# Antibody variants against a putative restriction endonuclease domain

The target was a putative restriction endonuclease domain-containing protein from Bacillota.

Target sequence: MYPAPFSVNLDADDENWVEPDISVICDKTKLTDKGCKGAPDFVIEIASPSSRKMDYSTKNALYSNAGVREYWIVDTEKERTTVYRYEEDAAPVIYLFNQEIMIGIYGDLTITIADLLD

Starting antibody Fv, with heavy (H:) and light (L:) chains each numbered sequentially: VH: QVQLQQSGPRLVRPSQTLSLTCAISGDSISRFYLFWSWIRQSPSRGLEWLGRTFLTRPWVNDYAVSVKSRITVNPDTSRNQFTLQLNSVTPEDTALYYCARPSPGGIYPGPDFAYWGQGTLVTVSS VL: QSALTQPASVSGSPGQSITISCTGTSSDVRYLDDVSWYQQHPDKAPKVLLYEVDKRPSGVSSRFSGSKSGNTASLTISGLQAEDQADYHCSSLLNPTTVVFGGGTKLTVL

The predicted pose of the binder on its target:
Amino acid sequence: MYPAPFSVNLDADDENWVEPDISVICDKTKLTDKGCKGAPDFVIEIASPSSRKMDYSTKNALYSNAGVREYWIVDTEKERTTVYRYEEDAAPVIYLFNQEIMIGIYGDLTITIADLLD
Amino acid sequence: QVQLQQSGPRLVRPSQTLSLTCAISGDSISRFYLFWSWIRQSPSRGLEWLGRTFLTRPWVNDYAVSVKSRITVNPDTSRNQFTLQLNSVTPEDTALYYCARPSPGGIYPGPDFAYWGQGTLVTVSS
Amino acid sequence: QSALTQPASVSGSPGQSITISCTGTSSDVRYLDDVSWYQQHPDKAPKVLLYEVDKRPSGVSSRFSGSKSGNTASLTISGLQAEDQADYHCSSLLNPTTVVFGGGTKLTVL
């Protein structure tokens, strides 16, 4: 798990660099001394008023196209998490902060956002 | 400038299939997680959301429970359009049909339909 | 019946303020933070007035404002004008995959 600042070269081509708020990388061969070369498995963005539109639109498409498997948008102002499980052929699911969210790529791990905010 | 142009028959016989087309200009149907929807309006039911199609890795559909057994919404990427098919229609399906798209921000889940087609009044009658 | 209930009609005089309610009728209407409001004149498609409860698209008058309290969202129109006479609709999510509209409210400006 890699919090920002952590640079990710989404297409492994030096053309598409991003700094996700949290990145989870299962394949350690993607790790470089400058960050990640290729898509992380799981990305979490923490939305702010200034970033919210980009998180839901531009970054969503960018992560999906690059092969990210799961993408969460944690909106602390609206107190909700929007979960995109890109391989599930479904609309994303919205969770309240007090609900357990299963991390789809792991199958048996859950996070409750309220527990992390103290 | 985004425009949605509807076409299709205005009279359909009971038990037949209602079929409408929504052609898109000024935008691409293939934008990820942009929800292309069909909505109808009748005096007895008001506005009724019927369903949507949107692109993830595959194309995905969500349908209202009331029509789920009879409805299909299909994208046509080569023509930049999407269609509504509603099978086994009855006179209760008589309504003004709209296609619609949410605002450019694509905010999930997108109940903020900012762009509407011109509407097609479909009458189901023998 | 719709999961969102609106009054069938409301009326007001020019210059007055009026409020149209949109109330969840099911315990599953927890997504009222995504409520949108539409104005519809006769023979026209609906036009979005507000989204996300209280956000106004560019070009929509500041006379239109929104709020939410508990299980009820509200559209307030201040300084009523004759051209405000129209049908008004709310929409929200019933669940993550399903959009629902209220029954609609006919506003008469007297």

Every structure and effect on binding described here came from computation, not from an experiment.

## The heavy-chain loops

The first design combined H:Phe32His + H:Tyr108Gln, replacing rings in CDR-H1 and CDR-H3 that rested on the target's Ala61 and Pro92, respectively (target residues carry no prefix). It was expected to be a weaker binder than the start, which remained the running best. The model could not place it reliably. The more polar side chains may have given up useful packing, though neither change was tested alone.

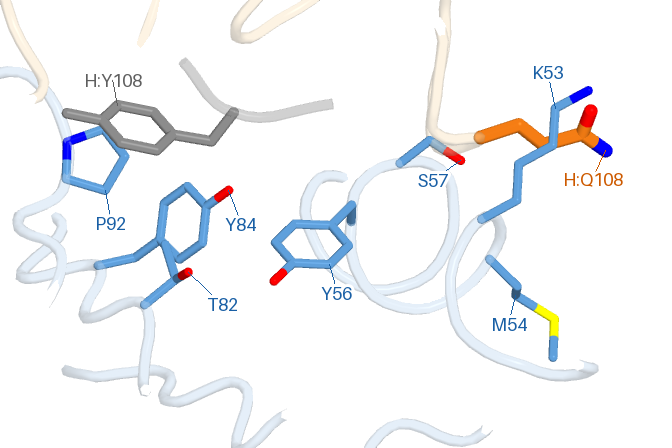
H:Tyr108Gln, overlaid on the earlier pose near Tyr56, Tyr84 and Pro92, with the old side chain gray, the new one orange and target residues blue. Here and below, any dashes link polar atoms that lie close in one sampled model; some don't hold up in repeat predictions, and the text doesn't count them.

H:Pro58Arg changed a CDR-H2 proline that lay against Asp89. By the model, this design was far more likely to bind, and it became the running best. The arginine kept that contact and added a salt bridge, while H:Thr56 and the backbone of H:Arg57 gained hydrogen bonds to the same aspartate. Surrounding the carboxylate with positive charge and hydrogen-bond donors probably explained the gain.

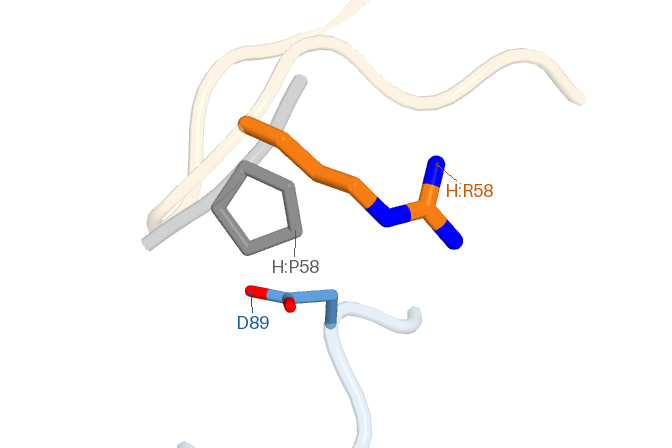
H:Pro58Arg beside the target's Asp89.

Nearby, H:Arg52Glu reversed the charge of a residue that only grazed Ala91. A much weaker binder was predicted. The glutamate found no lasting partner, and although new contacts appeared elsewhere, Asp89 lost its packing with H:Thr56 and its hydrogen bond to the H:Arg57 backbone. The arginine may have helped hold the loop in shape.

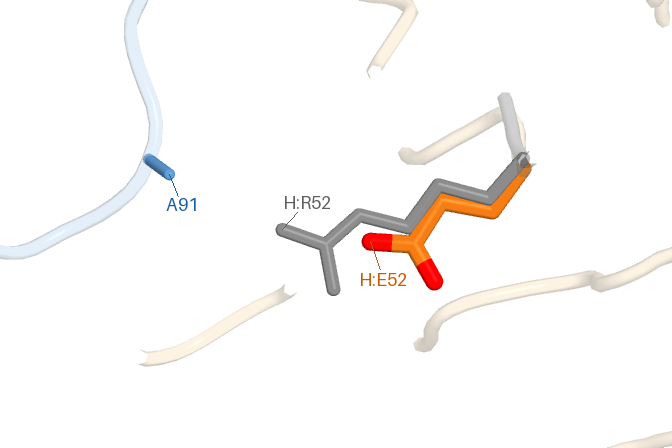
H:Arg52Glu near the target's Ala91.

## Across the heavy and light chains

Next came H:Tyr33Trp + L:Pro96Val. The CDR-H1 tyrosine nestled against Tyr84, Tyr86 and Pro92 and hydrogen-bonded to the Ala90 backbone, while the CDR-L3 proline touched Val93. The model rated the pair far less likely to bind and found no dependable pose. Tryptophan may have fitted the tyrosine's niche poorly, but the valine could also have contributed.

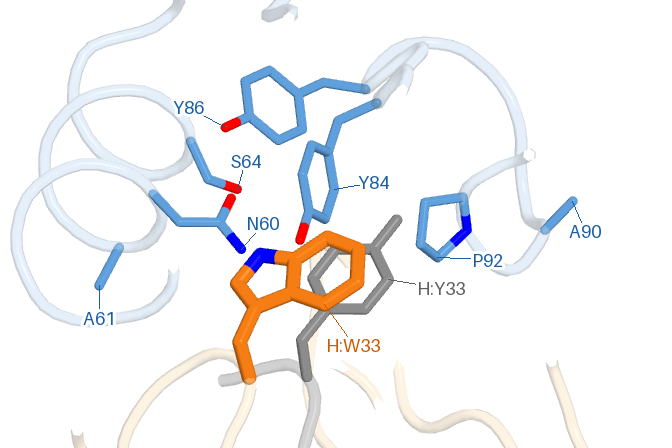
H:Tyr33Trp among Tyr84, Tyr86, Ala90 and Pro92.

In H:Phe32Tyr + H:Ile107Leu, the outgoing phenylalanine contacted Asn60, Ala61, Ser64 and Tyr86, and the CDR-H3 isoleucine leaned on Tyr56. This design was expected to bind more weakly than the running best. The tyrosine hydrogen-bonded to Asn65 but kept only Ala61 of its former partners, while the leucine added Arg52 and Lys78. H:Tyr33 also lost its bond to Ala90, so disruption around CDR-H1 may have outweighed the new contacts.

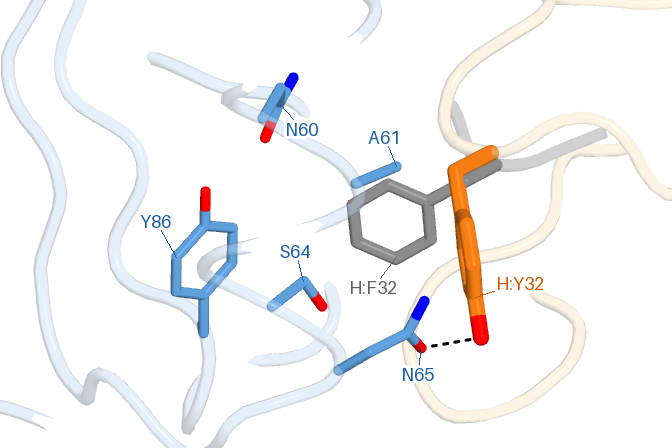
H:Phe32Tyr with Asn60, Ala61, Ser64, Asn65 and Tyr86.

L:Pro96Asn put a polar side chain in place of the proline on Val93. The predicted likelihood of binding hardly moved, and the proline stayed. Asparagine preserved the Val93 contact and hydrogen-bonded to the Ile94 backbone, while L:Tyr31 shifted its packing from Ile94 to Leu96. The new bond perhaps only repaid the cost of stripping water from the amide.

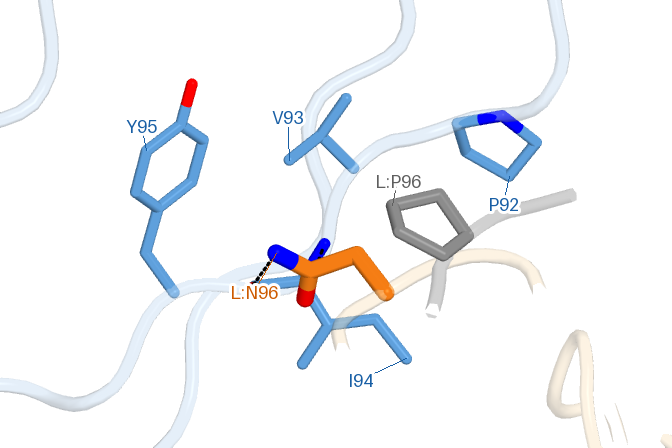
L:Pro96Asn alongside Pro92, Val93, Ile94 and Tyr95.

H:Phe54Pro + L:Arg30Phe replaced a CDR-H2 ring that covered Ala90 and Ala91 and a CDR-L1 arginine that brushed Gln99. The result was expected to be a far weaker binder, and its placement was uncertain. Trading the ring for a proline, which restricts the backbone, was a plausible cause, though the two changes could not be separated.

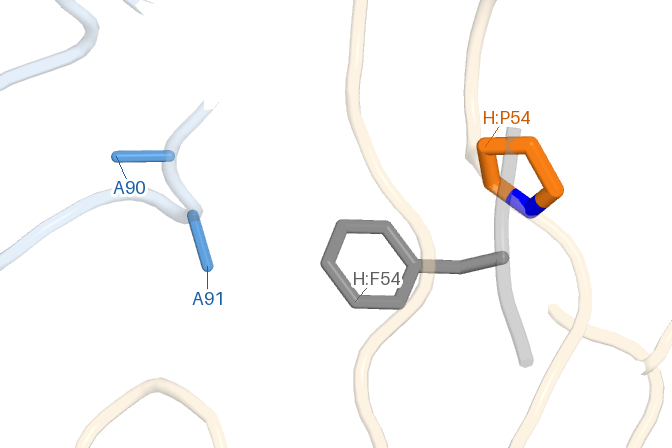
H:Phe54Pro next to Ala90 and Ala91.

Another pair was H:Val60Tyr + L:Tyr31Ile. The CDR-H2 valine sat against Asp89, and the CDR-L1 tyrosine lay on Ile94 and hydrogen-bonded to its backbone. Binding became much less likely, by the model, and no trustworthy complex emerged. Crowding near Asp89, loss of the light-chain hydrogen bond, or both could have been responsible.

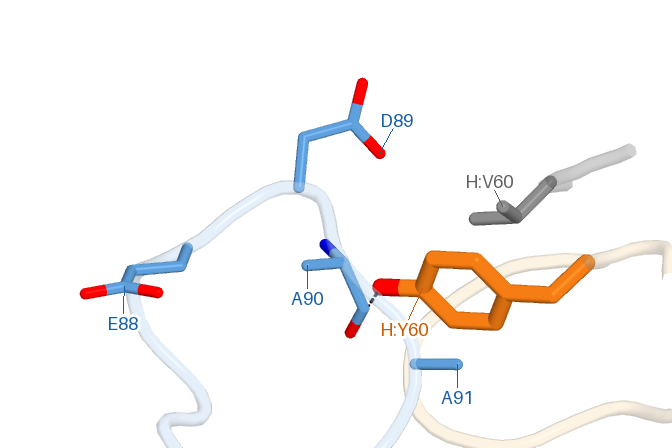
H:Val60Tyr by Glu88, Asp89, Ala90 and Ala91.

## Around Ala90 and Ala91

H:Tyr33Asn shortened the residue that touched Tyr84, Tyr86 and Pro92 and bonded to the Ala90 backbone. This single change gave a far weaker predicted binder, with no reliable pose. Asparagine can form hydrogen bonds, but it presumably lacked the reach and broad surface of the tyrosine.

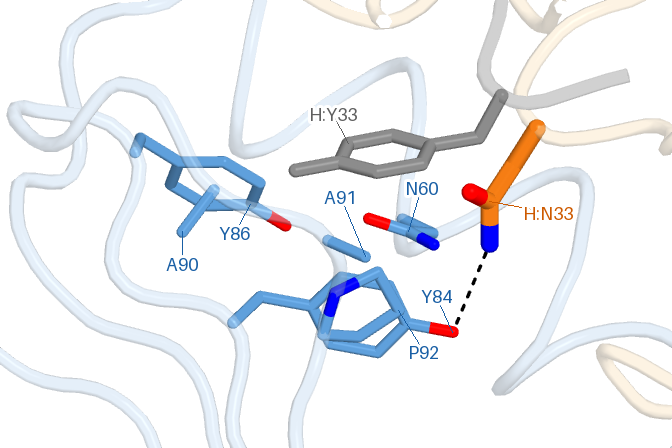
H:Tyr33Asn amid Tyr84, Tyr86, Ala90 and Pro92.

H:Arg52Phe returned to the arginine at the edge of Ala91. The model judged this design far less likely to bind. Phenylalanine made no persistent target contact, and packing was lost between H:Phe54 and Ala90, H:Thr56 and Asp89, and H:Pro109 and Pro92. Since acidic and aromatic replacements both fared badly, the arginine probably supported its neighbors in a way neither could.

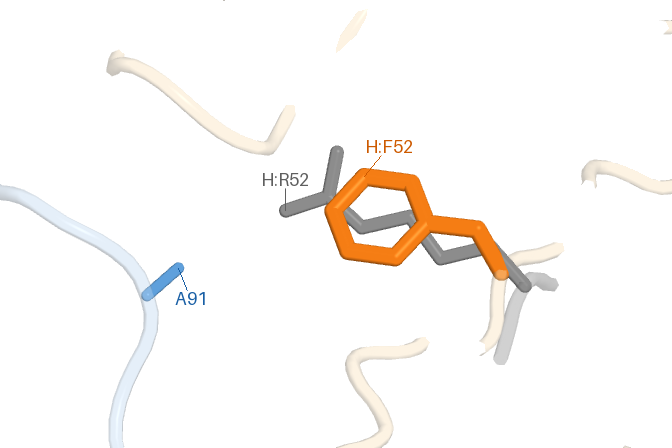
H:Arg52Phe with the target's Ala91.

## CDR-H3 and the light chain near Lys78 and Arg80

H:Ile107Tyr + L:Asp34Leu changed the isoleucine on Tyr56 and a CDR-L1 aspartate. That aspartate had formed a salt bridge with Arg80 at the start but scarcely reached it in the running best. The design was expected to be a stronger binder, and both changes were carried forward. The tyrosine lay against Lys53 and Tyr56, the leucine met Ile94, and L:Glu52 paired with Arg80. L:Arg30 also engaged Leu96 and the Ile94 backbone. Broader nonpolar packing likely helped, although neither change could be credited alone.

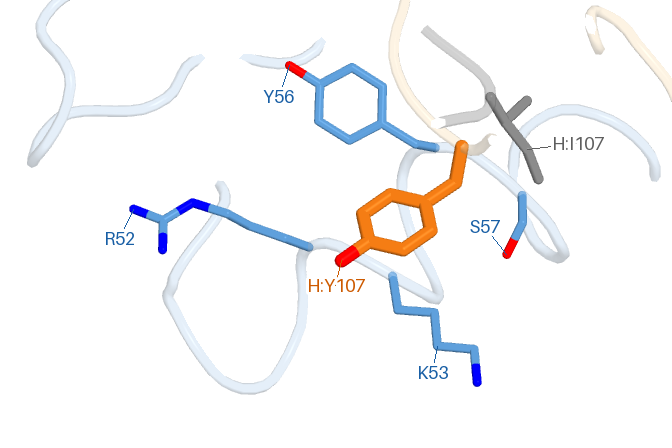
H:Ile107Tyr beside Arg52, Lys53, Tyr56 and Ser57 of the target.

In CDR-L2, L:Lys55Glu replaced a lysine in marginal contact with Lys78. By the model it was more likely to bind, making it the new running best. The glutamate formed a salt bridge with Lys78, and H:Arg57 gained hydrogen bonds to the backbone of Tyr86 and Glu87. Turning a like-charge pairing into an attraction was the simplest explanation.

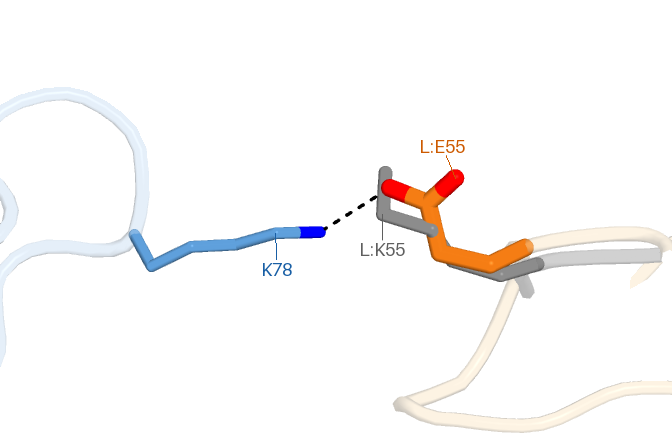
L:Lys55Glu and the target's Lys78.

H:Tyr108His put a smaller ring at a position that by then touched Thr82 and Ile94. Predicted binding was about the same, so the tyrosine was retained. Histidine contacted Tyr56 instead, while H:Pro109 settled against Thr82, Pro92 and Ile94, apparently compensating for the lost packing.

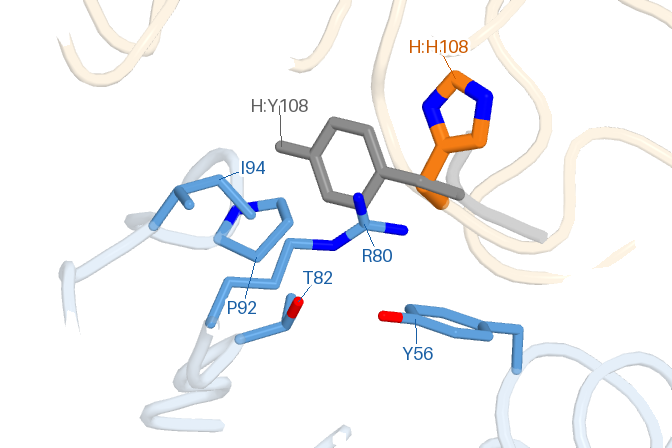
H:Tyr108His among Tyr56, Thr82, Pro92 and Ile94.

L:Asp54Leu removed a CDR-L2 charge that only skimmed Lys78. The model found it about as likely to bind, and the running best stood. Leucine had no consistent target contact, suggesting that this position contributed little with either side chain.

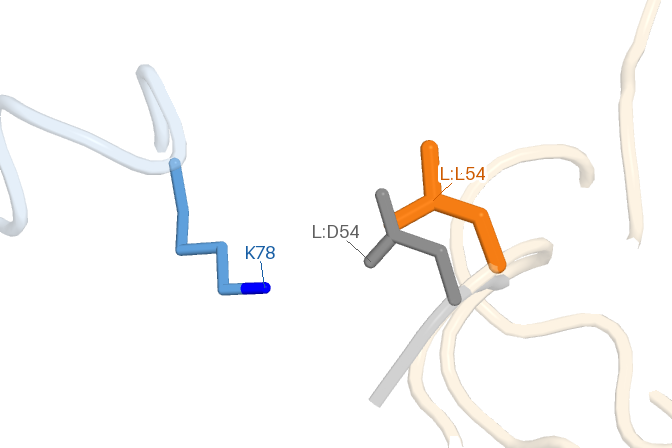
L:Asp54Leu near the target's Lys78.

H:Gly105Tyr + H:Tyr108Trp enlarged two CDR-H3 residues: a glycine with no regular target partner, and the tyrosine on Thr82 and Ile94. The design was expected to be neither stronger nor weaker and was not kept. H:Tyr105 did not engage the target, while the tryptophan held on to Ile94 and exchanged Thr82 for Tyr56 and Arg80, seemingly an even trade.

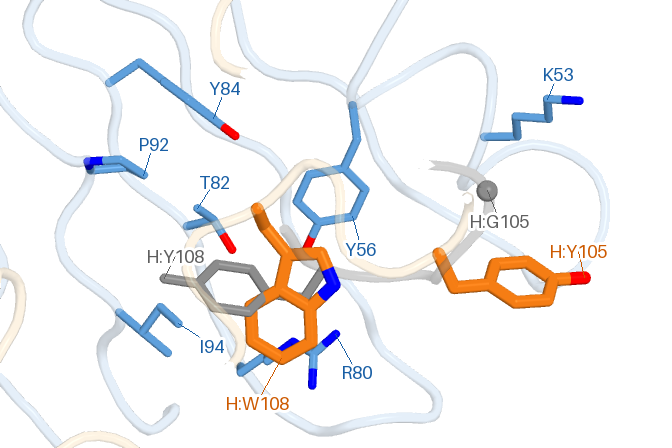
H:Gly105Tyr + H:Tyr108Trp with Tyr56, Arg80, Thr82 and Ile94.

## The whole interface

The best design overall carried H:Pro58Arg + H:Ile107Tyr + L:Asp34Leu + L:Lys55Glu. Its interface was modelled with confidence, and it was expected to be a far stronger binder than the start.

Its sequence: VH: QVQLQQSGPRLVRPSQTLSLTCAISGDSISRFYLFWSWIRQSPSRGLEWLGRTFLTRRWVNDYAVSVKSRITVNPDTSRNQFTLQLNSVTPEDTALYYCARPSPGGYYPGPDFAYWGQGTLVTVSS VL: QSALTQPASVSGSPGQSITISCTGTSSDVRYLDLVSWYQQHPDKAPKVLLYEVDERPSGVSSRFSGSKSGNTASLTISGLQAEDQADYHCSSLLNPTTVVFGGGTKLTVL

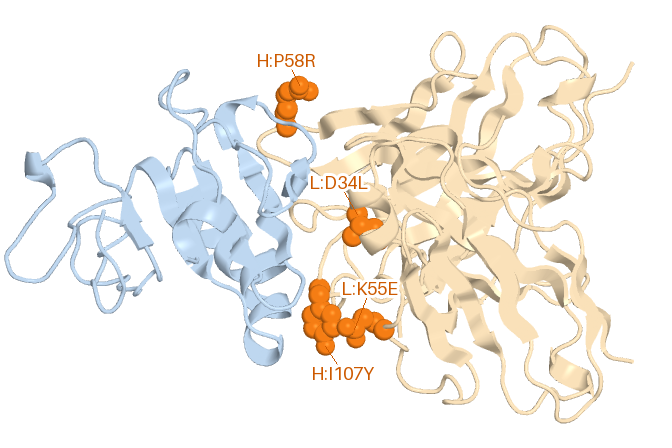
The final complex, with the target pale blue, the binder pale orange and side chains that differ from the start as orange spheres.

The predictions favored complementary charges: arginine at H:58 for Asp89, backed by H:Thr56 and H:Arg57, and glutamate at L:55 for Lys78, with L:Glu52 facing Arg80. They also favored aromatic packing, most clearly from H:Tyr33 against Tyr84, Tyr86 and Pro92. Tyrosine at H:107, on the helix bearing Tyr56, and leucine at L:34, on Ile94, were favored as a pair. Evidence for keeping H:Phe32, H:Phe54, the compact H:Val60 and L:Tyr31 came only from combined changes.

The model tolerated other rings at H:108, asparagine at L:96 and leucine at L:54. It disfavored a positive charge facing Lys78, a short polar residue at H:33, and both replacements of H:Arg52, even though that arginine hardly touched the target.